# Antibody Fv replacements against a DUF4783 domain protein

The target is a DUF4783 domain-containing protein from Bacteroidota: MYRVLSIFLLAGLCQLQAGAQIIPDGMGDAFGKGDAKALSAFFHESLEMTITGTDHHVSKAQATRILDSFFKSNPPLAFQVSFEGLKENSKYAIGTLKTENNTYRVNIFFLDREKQKLIYYLTIEKASLYELEP

The starting Fv, numbered sequentially along each chain: VH: EVQLQQSGPELVKPGASVKMSCKASGYTDTNYDMNWVKQSHGKSLEWIGRINMGNGDTFYNQKFKGKATLTVDKSSRTAHMELRSLTSADSALYFCVRFYYDEDDAPSYWGQGTTVTVSS VL: DILLTQSPAILSVSPGERVSFSCRASQSVFDLLHWYQQRTNGSPRLVIKYATELQSGIPSRFSGSGSGTDFTLSINSVESEDIADYYCQQLFSSTLTFGGGTKLEIK

Structure prediction before any mutation:
């Protein structure tokens, strides 16, 4: 079961790409496994987060702990990137995180630093029925 | 051995300002937050804000913006808090504290507290 | 802000009894909740971290449980040294908050 979910996450990332990939290698897998420590490798030293309607201005360490707590309460089943793009010179990705409890929309905004994409803004919010329509 | 040593008690008049200190020793890291907490006579605890000991970045409880100012002297590893326009409502015990976060892999400690008494 | 409501305000128990402290959050804080003990004229000290993890040096008679909005600190056999005020603290919101406290008395 969970190995199939990991395969779907990787396959989902490949299926969503029509050119150069924006989301770094391994980030989708980390979301799908609920591995906050692995995700922290992609964090800027401080970042903005919105987790279930609560805003955070936090360090990398604090963000990691908050995400770990979220994943423990909402164990992921699958993560798929649905869209990648540019907004005012910021690269971003939108994904769907399926968990045991709910499906969440994930918005990820990146800062390019020395050929590395670092997350500076991240949102995880419960997806609406309109967002889940094929 | 970790210690957070706070400055001694303050007796001040209404309208004045007070500046207190918190010297951190024994920590091997510098990239962490020092927090300040007010304990009032009813024993309630209120978080005032935090300052990063390494870079001086601050974040305040909205309730204390304009009342409290947090600074750090990096060379002496000393955090400071200034309280302005004091009233009797500011009479309290004030702690500096490093809260526990397992990602920091460092112990949590509270200072011994600084008593501020605002006398009319 | 996330409100933490502690109940009861005072717990009065005999030595050796089991006691439980309640902390209820106005919204989910997941497991991002610490418990502190503060003895008379002392500074708070960490007892339970992240809702359930016993802090090093704290007696094993202390335990924590809960997640989300409902949290419990328990002492399975109260001793006289446990007389103190007990506070919960959430670390989920960037504006950190504490509960109003519960006083433990031995009687």
């Amino acid at each position: 079961m969970y190995r199939v979910l990991s395969i779907f996450l990787l396959a989902g990332l490949c299926q969503l790409q029509a050119g150069a990939q924006i989301i770094p290698d391994g980030m989708g897998d980390a979301f799908g496994k609920g591995d906050a420590k692995a995700l922290s490798a992609f964090f800027h030293e401080s970042l903005e987060m919105t987790i279930t309607g609560t805003d955070h201005h936090v360090s990398k360490a604090q963000a990691t702990r908050i995400l770990d707590s979220f994943f423990k309460s909402n164990p992921p089943l699958a993560f798929q990137v649905s869209f990648e793009g540019l907004k005012e010179n910021s690269k971003y990705a939108i994904g769907t995180l399926k968990t045991e409890n709910n499906t969440y929309r994930v918005n990820i905004f990146f800062l390019d630093r020395e050929k590395q994409k670092l997350i500076y803004y991240l949102t995880i919010e419960k997806a609406s029925l309109y967002e889940l329509e094929p | 051995e970790v210690q957070l040593q706070q400055s001694g008690p303050e007796l001040v008049k209404p309208g004045a300002s007070v500046k207190m200190s918190c010297k951190a020793s024994g920590y091997t890291d510098t990239n962490y937050d020092m927090n300040w907490v007010k304990q009032s006579h009813g024993k309630s605890l209120e978080w005032i804000g935090r300052i990063n000991m390494g870079n001086g970045d601050t974040f305040y409880n909205q309730k204390f913006k304009g009342k409290a100012t947090l600074t750090v002297d990096k060379s002496s590893r000393t955090a400071h808090m200034e309280l302005r326009s004091l009233t009797s409502a500011d009479s309290a015990l004030y702690f500096c504290v490093r809260f526990y976060y397992d990602e920091d892999d460092a112990p949590s400690y509270w200072g011994q507290g600084t008593t501020v008494t605002v006398s009319s | 802000d996330i409100l933490l409501t502690q109940s009861p305000a005072i717990l009065s128990v005999s030595p050796g009894e089991r006691v439980s402290f309640s902390c209820r959050a106005s919204q989910s804080v997941f497991d991002l909740l610490h418990w502190y003990q503060q003895r008379t004229n002392g500074s708070p000290r960490l007892v339970i971290k992240y809702a359930t993890e016993l802090q090093s040096g704290i007696p094993s008679r202390f335990s924590g449980s809960g997640s989300g909005t409902d949290f419990t600190l328990s002492i399975n056999s109260v001793e006289s040294e446990d007389i103190a005020d007990y506070y919960c603290q959430q670390l989920f919101s960037s504006t950190l908050t504490f509960g109003g406290g519960t006083k433990l008395e031995i009687k």

All structures and binding outcomes here are computed predictions, not laboratory measurements.

## Heavy-chain Y101F/E103Y and light-chain F30Y

Q: In CDR-H3, Tyr101 touches target Gln62 and Glu103 touches Ala61, while CDR-L1 Phe30 rests on target Ser69, Phe70 and Ser73. What does replacing all three do?

A: Predicted binding is improved, making this the working design. Phe101 keeps its contact, and Tyr30 adds a hydrogen bond to target Thr52. Tyr103 lies across target Lys37, Thr64, Arg65 and Asp68, hydrogen-bonding to Asp68. That broader coverage may help, though no replacement is isolated.

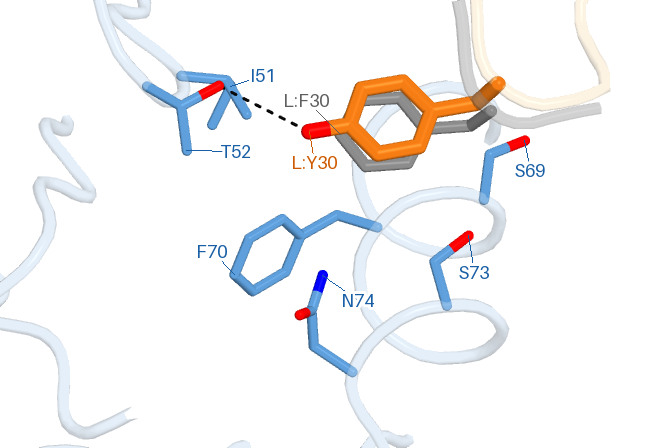
Light-chain F30Y near target Thr52, Ser69, Phe70 and Ser73, with the old side chain gray, the new one orange and the target blue. Only one of the repeated predictions is pictured each time, with dashes for its possible hydrogen bonds; only those that persist from model to model count as bonds in the text.

## Light-chain D31F/S93D

Q: Asp31 forms a salt bridge with target Arg65 and a hydrogen bond to Ser69, while Ser93 grazes target His56. Can phenylalanine and aspartate take their places?

A: Predicted binding is sharply reduced, and no reliable pose emerges. Phenylalanine can make neither of Asp31's bonds, a plausible cause, although Asp93 may contribute.

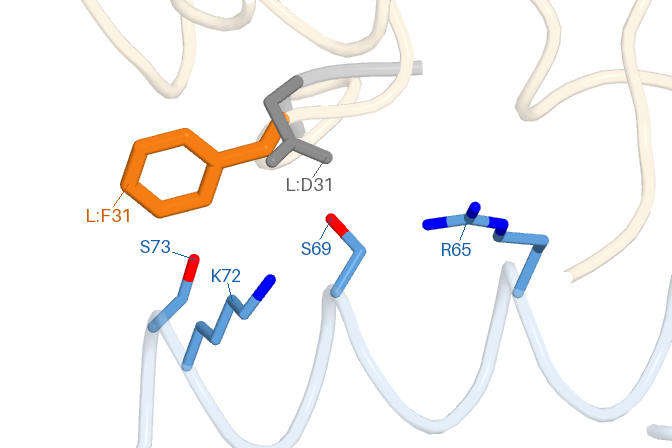
Light-chain D31F beside target Arg65 and Ser69.

## Light-chain Q27L/Y50F

Q: Gln27 hydrogen-bonds to target Thr54, and CDR-L2 Tyr50 leans on target Arg65. What if both lose their polar groups?

A: Predicted binding is essentially unchanged, so the working design stays. Leu27 only brushes Thr54, and Phe50 still meets Arg65. Neither polar group seems essential.

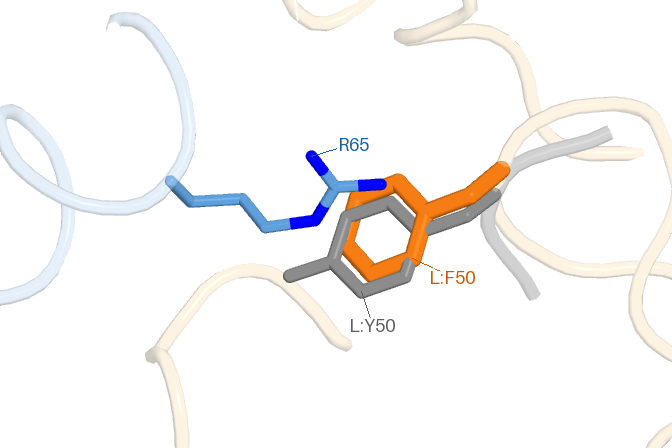
Light-chain Y50F against target Arg65.

## Light-chain F92Y

Q: CDR-L3 Phe92 contacts target Thr54, His56 and Ile66, and its backbone hydrogen-bonds to His56. What does an added hydroxyl do?

A: It leaves predicted binding about level and is not kept. Tyr92 preserves these contacts, suggesting either ring fits, though light-chain Gln27 lets go of target Thr54 and Leu32 of Ser69.

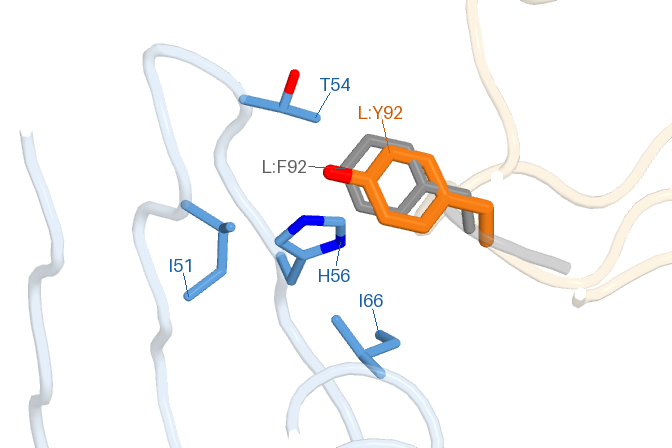
Light-chain F92Y among target Thr54, His56 and Ile66.

## Light-chain Q27S/D31Q/F92Q

Q: What happens when neutral polar residues replace Gln27 at target Thr54, Asp31 at Arg65 and Ser69, and Phe92 at Thr54, His56 and Ile66?

A: The mutant is predicted to diminish binding greatly, and its placement is uncertain. Losing the charge, the ring or both is the likely reason.

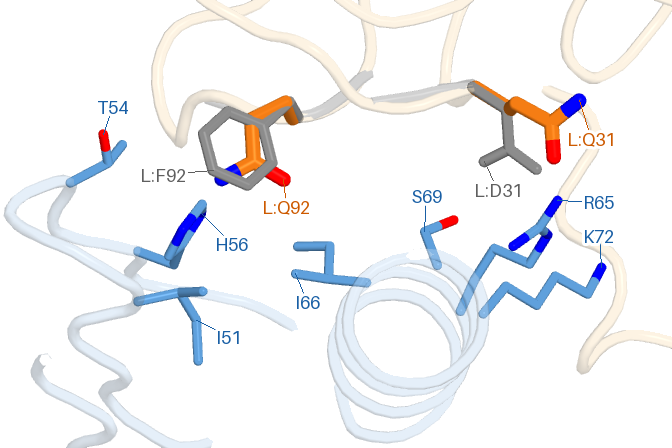
Light-chain F92Q/D31Q, laid onto the earlier pose, near target His56, Arg65, Ile66 and Ser69.

## Light-chain S94R

Q: Ser94 touches target His56 and hydrogen-bonds to the backbone of His57. How does arginine fare here?

A: Predicted binding is severely reduced, with no dependable pose. A long, positive side chain probably fits poorly so close to the target's strand.

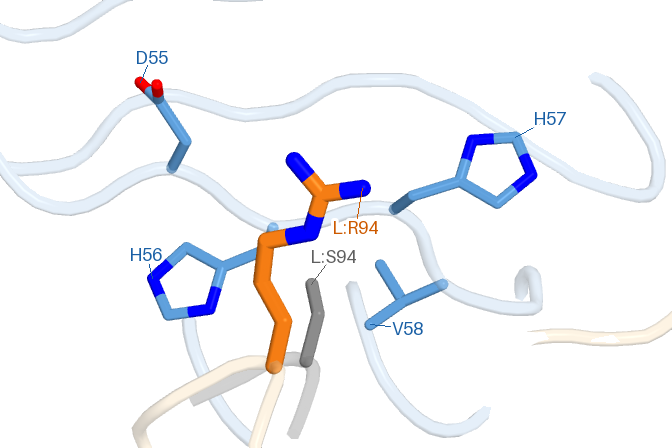
Light-chain S94R beside target His56 and His57.

## Heavy-chain N55D/F101Y/Y103E

Q: CDR-H2 Asn55 has no steady contact, Phe101 touches target Gln62, and Tyr103 spans target Lys37, Thr64, Arg65 and Asp68. What if aspartate enters at 55 and the other two revert?

A: Predicted binding is reduced, and the pose becomes uncertain. Giving up Tyr103's broad contact may be responsible, but the three effects cannot be separated.

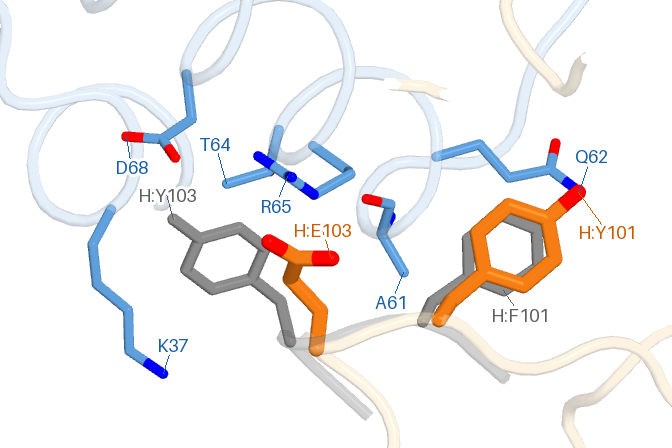
Heavy-chain Y103E/F101Y near target Lys37, Gln62, Arg65 and Asp68.

## Heavy-chain D33Y and light-chain S94N

Q: CDR-H1 Asp33 makes no lasting contact, and Ser94 meets target His56 and the His57 backbone. What do larger residues bring?

A: Predicted binding holds steady, and neither is kept. Tyr33 reaches target Gln62, while Asn94 touches His56 and hydrogen-bonds to the Asp55 and His57 backbones. Extra contacts need not mean a predicted gain.

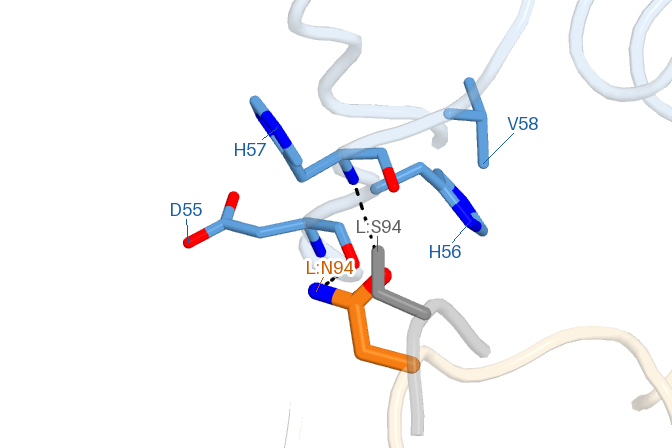
Light-chain S94N along target Asp55, His56 and His57.

## Light-chain L32Q

Q: Leu32 sits against Arg65, Ile66 and Ser69 on a target helix. Can glutamine substitute?

A: This replacement is predicted to diminish binding drastically, leaving no trustworthy pose. A polar amide is probably costly to bury against Ile66.

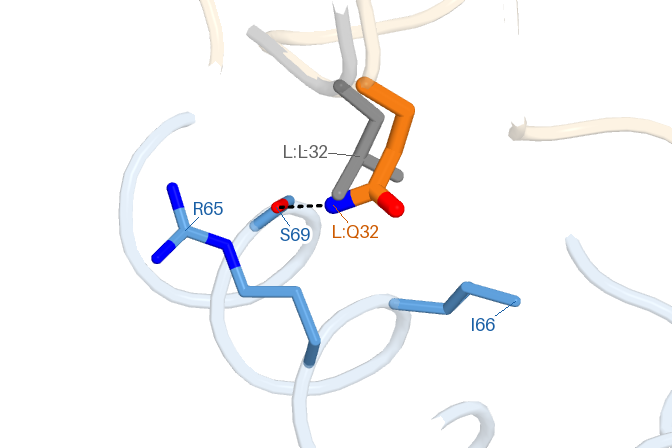
Light-chain L32Q facing target Arg65, Ile66 and Ser69.

## Heavy-chain F101N

Q: Phe101 rests against target Gln62. What follows when the ring becomes a small amide?

A: Predicted binding is greatly improved, and the mutant becomes the working design. Asn101 touches target Ala61 and hydrogen-bonds to Gln62. That glutamine apparently prefers a compact polar partner to a ring.

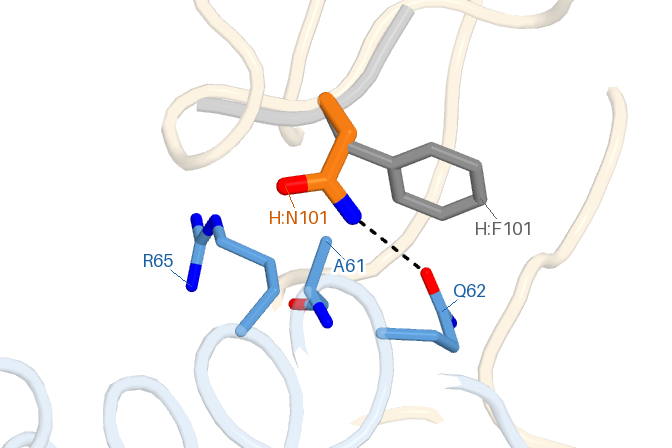
Heavy-chain F101N beside target Ala61 and Gln62.

## Light-chain L32I/F92Y

Q: Leu32 contacts target Arg65, Ile66 and Ser69, and Phe92 contacts target Thr54, His56 and Ile66. How do close relatives perform?

A: Predicted binding is about the same, so the working design stands. Both keep their contacts, as suits conservative replacements, while heavy-chain Asp102 comes near the like-charged target Asp68.

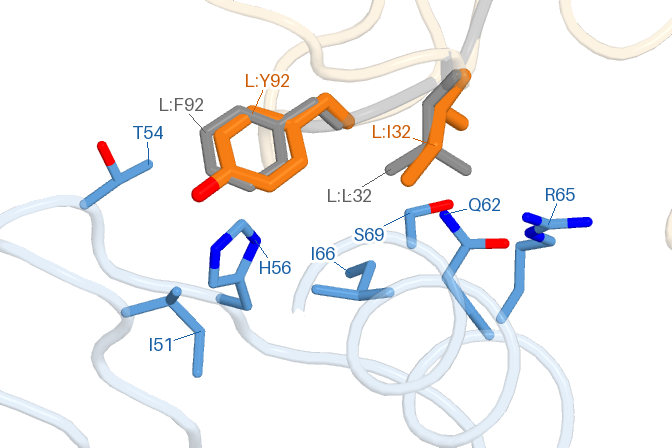
Light-chain F92Y/L32I around target His56, Arg65 and Ile66.

## Light-chain L32I/S94D

Q: Leu32 lies on target Arg65, Ile66 and Ser69, and Ser94 now hydrogen-bonds to the target's Asp55 and His57 backbones. What about isoleucine paired with aspartate?

A: The pair is predicted to boost binding and joins the working design. Asp94 touches both target histidines and hydrogen-bonds to His57's backbone and side chain. Ile32 keeps Ile66 and Ser69, light-chain Gln27 releases Thr54, and heavy-chain Asp102 nears Asp68. Asp94 is the likelier contributor, since L32I made little difference alongside F92Y.

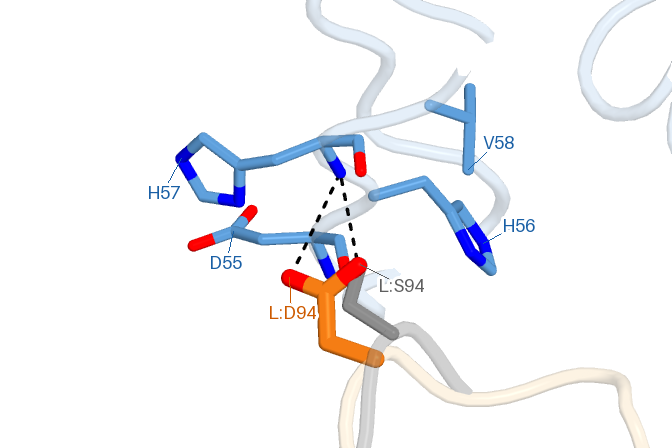
Light-chain S94D beside target His56 and His57.

## Heavy-chain D102N and light-chain Y30W

Q: Asp102 forms a salt bridge with target Arg65 but sits near Asp68, and Tyr30 covers target Ser69, Phe70 and Ser73. What comes of removing the charge and enlarging the ring?

A: Predicted binding is heavily reduced. Asn102 hydrogen-bonds to target Asp68, and Trp30 shifts to Ile51, Ile66 and Phe70. The heavy chain gains contacts at target Ser59 and the Arg65 side of the helix, but its Arg50 and Asn101 lose their bonds to His57 and Gln62. The missing salt bridge, the bulkier ring or both may drive this rearrangement.

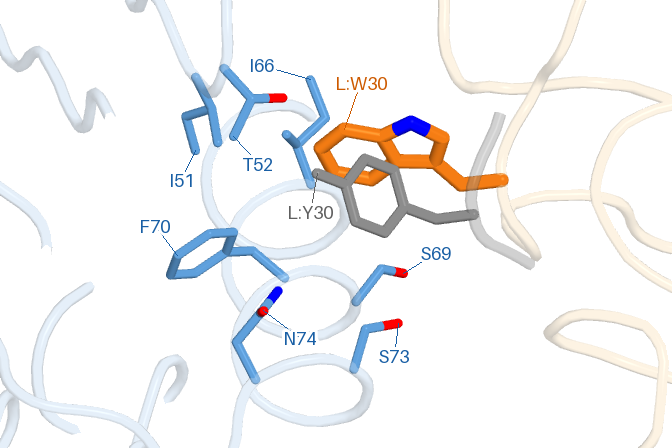
Light-chain Y30W among target Ile51, Ile66, Ser69 and Phe70.

## Light-chain Y30F/I32D

Q: Tyr30 lies on target Ser69, Phe70 and Ser73, and Ile32 on Ile66 and Ser69. How do phenylalanine and aspartate compare?

A: Predicted binding is steeply reduced, without a credible pose. Phe30 fit the starting design, so suspicion falls on burying Asp32 against Ile66.

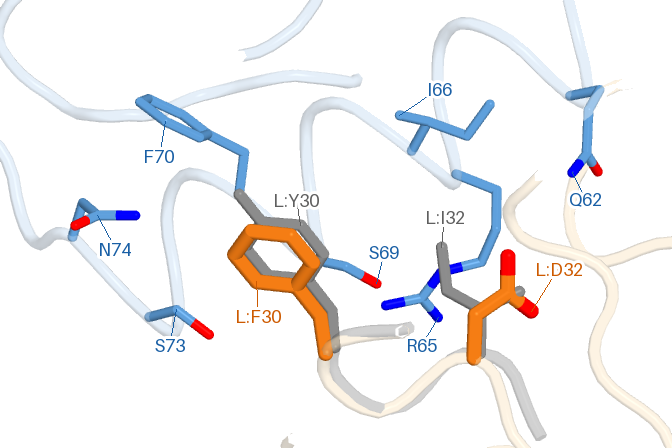
Light-chain Y30F/I32D, laid onto the earlier pose, near target Ile66, Ser69 and Phe70.

## Heavy-chain F59S and light-chain F92S/D94H

Q: Phe59 touches target His57, Phe92 contacts Thr54, His56 and Ile66, and Asp94 bonds to His57. What if all three change?

A: The mutant is predicted to diminish binding markedly, and no firm pose is found. Removing two rings and the aspartate probably strips support from the target's strand, in unknown shares.

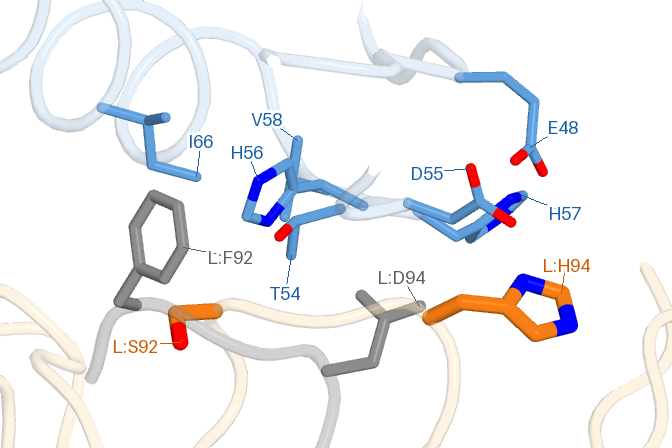
Light-chain D94H/F92S near target His56, His57 and Ile66.

## Light-chain D31N/I32L

Q: Asp31 bonds to target Arg65 and Ser69, and Ile32 touches Ile66 and Ser69. What do two similarly sized substitutes do?

A: Predicted binding is strongly reduced. Asn31 keeps the Ser69 hydrogen bond but loses the salt bridge. Leu32 regains Arg65, and the light chain recovers contacts with target Ile51, Thr52 and Thr54, though Asp94 rests less on His57. Leucine served well earlier, so the lost charge is the probable cause.

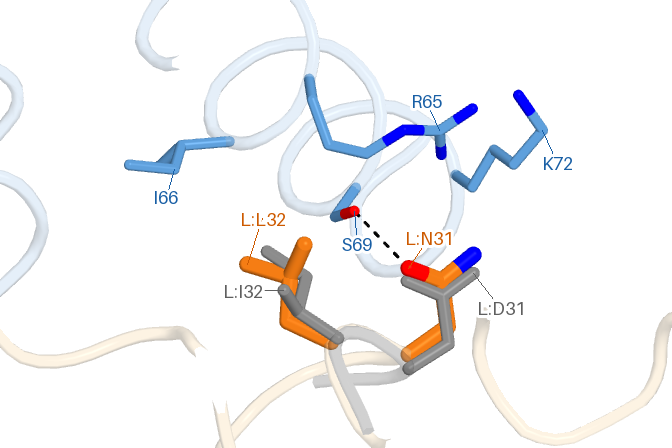
Light-chain I32L/D31N beside target Arg65, Ile66 and Ser69.

## What the target wants

The best design carries heavy-chain Y101N/E103Y and light-chain F30Y/L32I/S94D, with a confidently modelled interface and predicted binding far above the start.

Its sequence: VH: EVQLQQSGPELVKPGASVKMSCKASGYTDTNYDMNWVKQSHGKSLEWIGRINMGNGDTFYNQKFKGKATLTVDKSSRTAHMELRSLTSADSALYFCVRFYNDYDDAPSYWGQGTTVTVSS VL: DILLTQSPAILSVSPGERVSFSCRASQSVYDILHWYQQRTNGSPRLVIKYATELQSGIPSRFSGSGSGTDFTLSINSVESEDIADYYCQQLFSDTLTFGGGTKLEIK

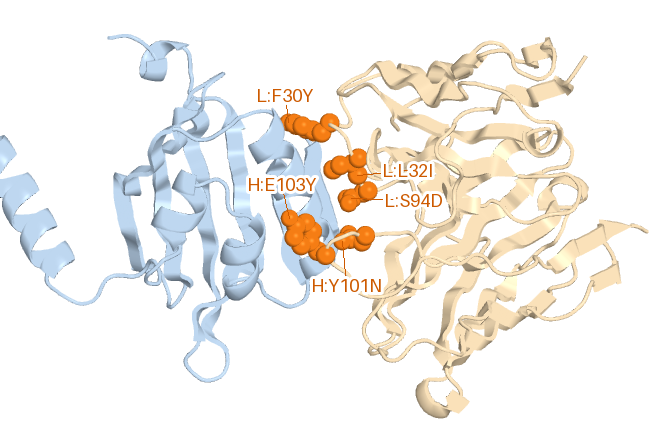
The final complex, target pale blue and binder pale orange, with side chains that differ from the start as orange spheres.

Along the target's helix, the predictions favor aspartates at light-chain 31 and heavy-chain 102 pairing with Arg65, although neither was replaced alone. They also favor heavy-chain Asn101 bonding to Gln62, heavy-chain Tyr103 reaching Asp68, and tyrosine or phenylalanine at light-chain 30 over Phe70. Target Ile66 suits leucine or isoleucine at light-chain 32 and an aromatic ring at 92.

At the strand, target His57 is held by heavy-chain Arg50 and Phe59 and by a short polar residue at light-chain 94, apparently best as aspartate. Light-chain 27 and the hydroxyl of light-chain Tyr50 seem to matter little.

The predictions argue against removing either charge facing Arg65, placing polar residues at light-chain 32 or 92, or putting arginine at light-chain 94.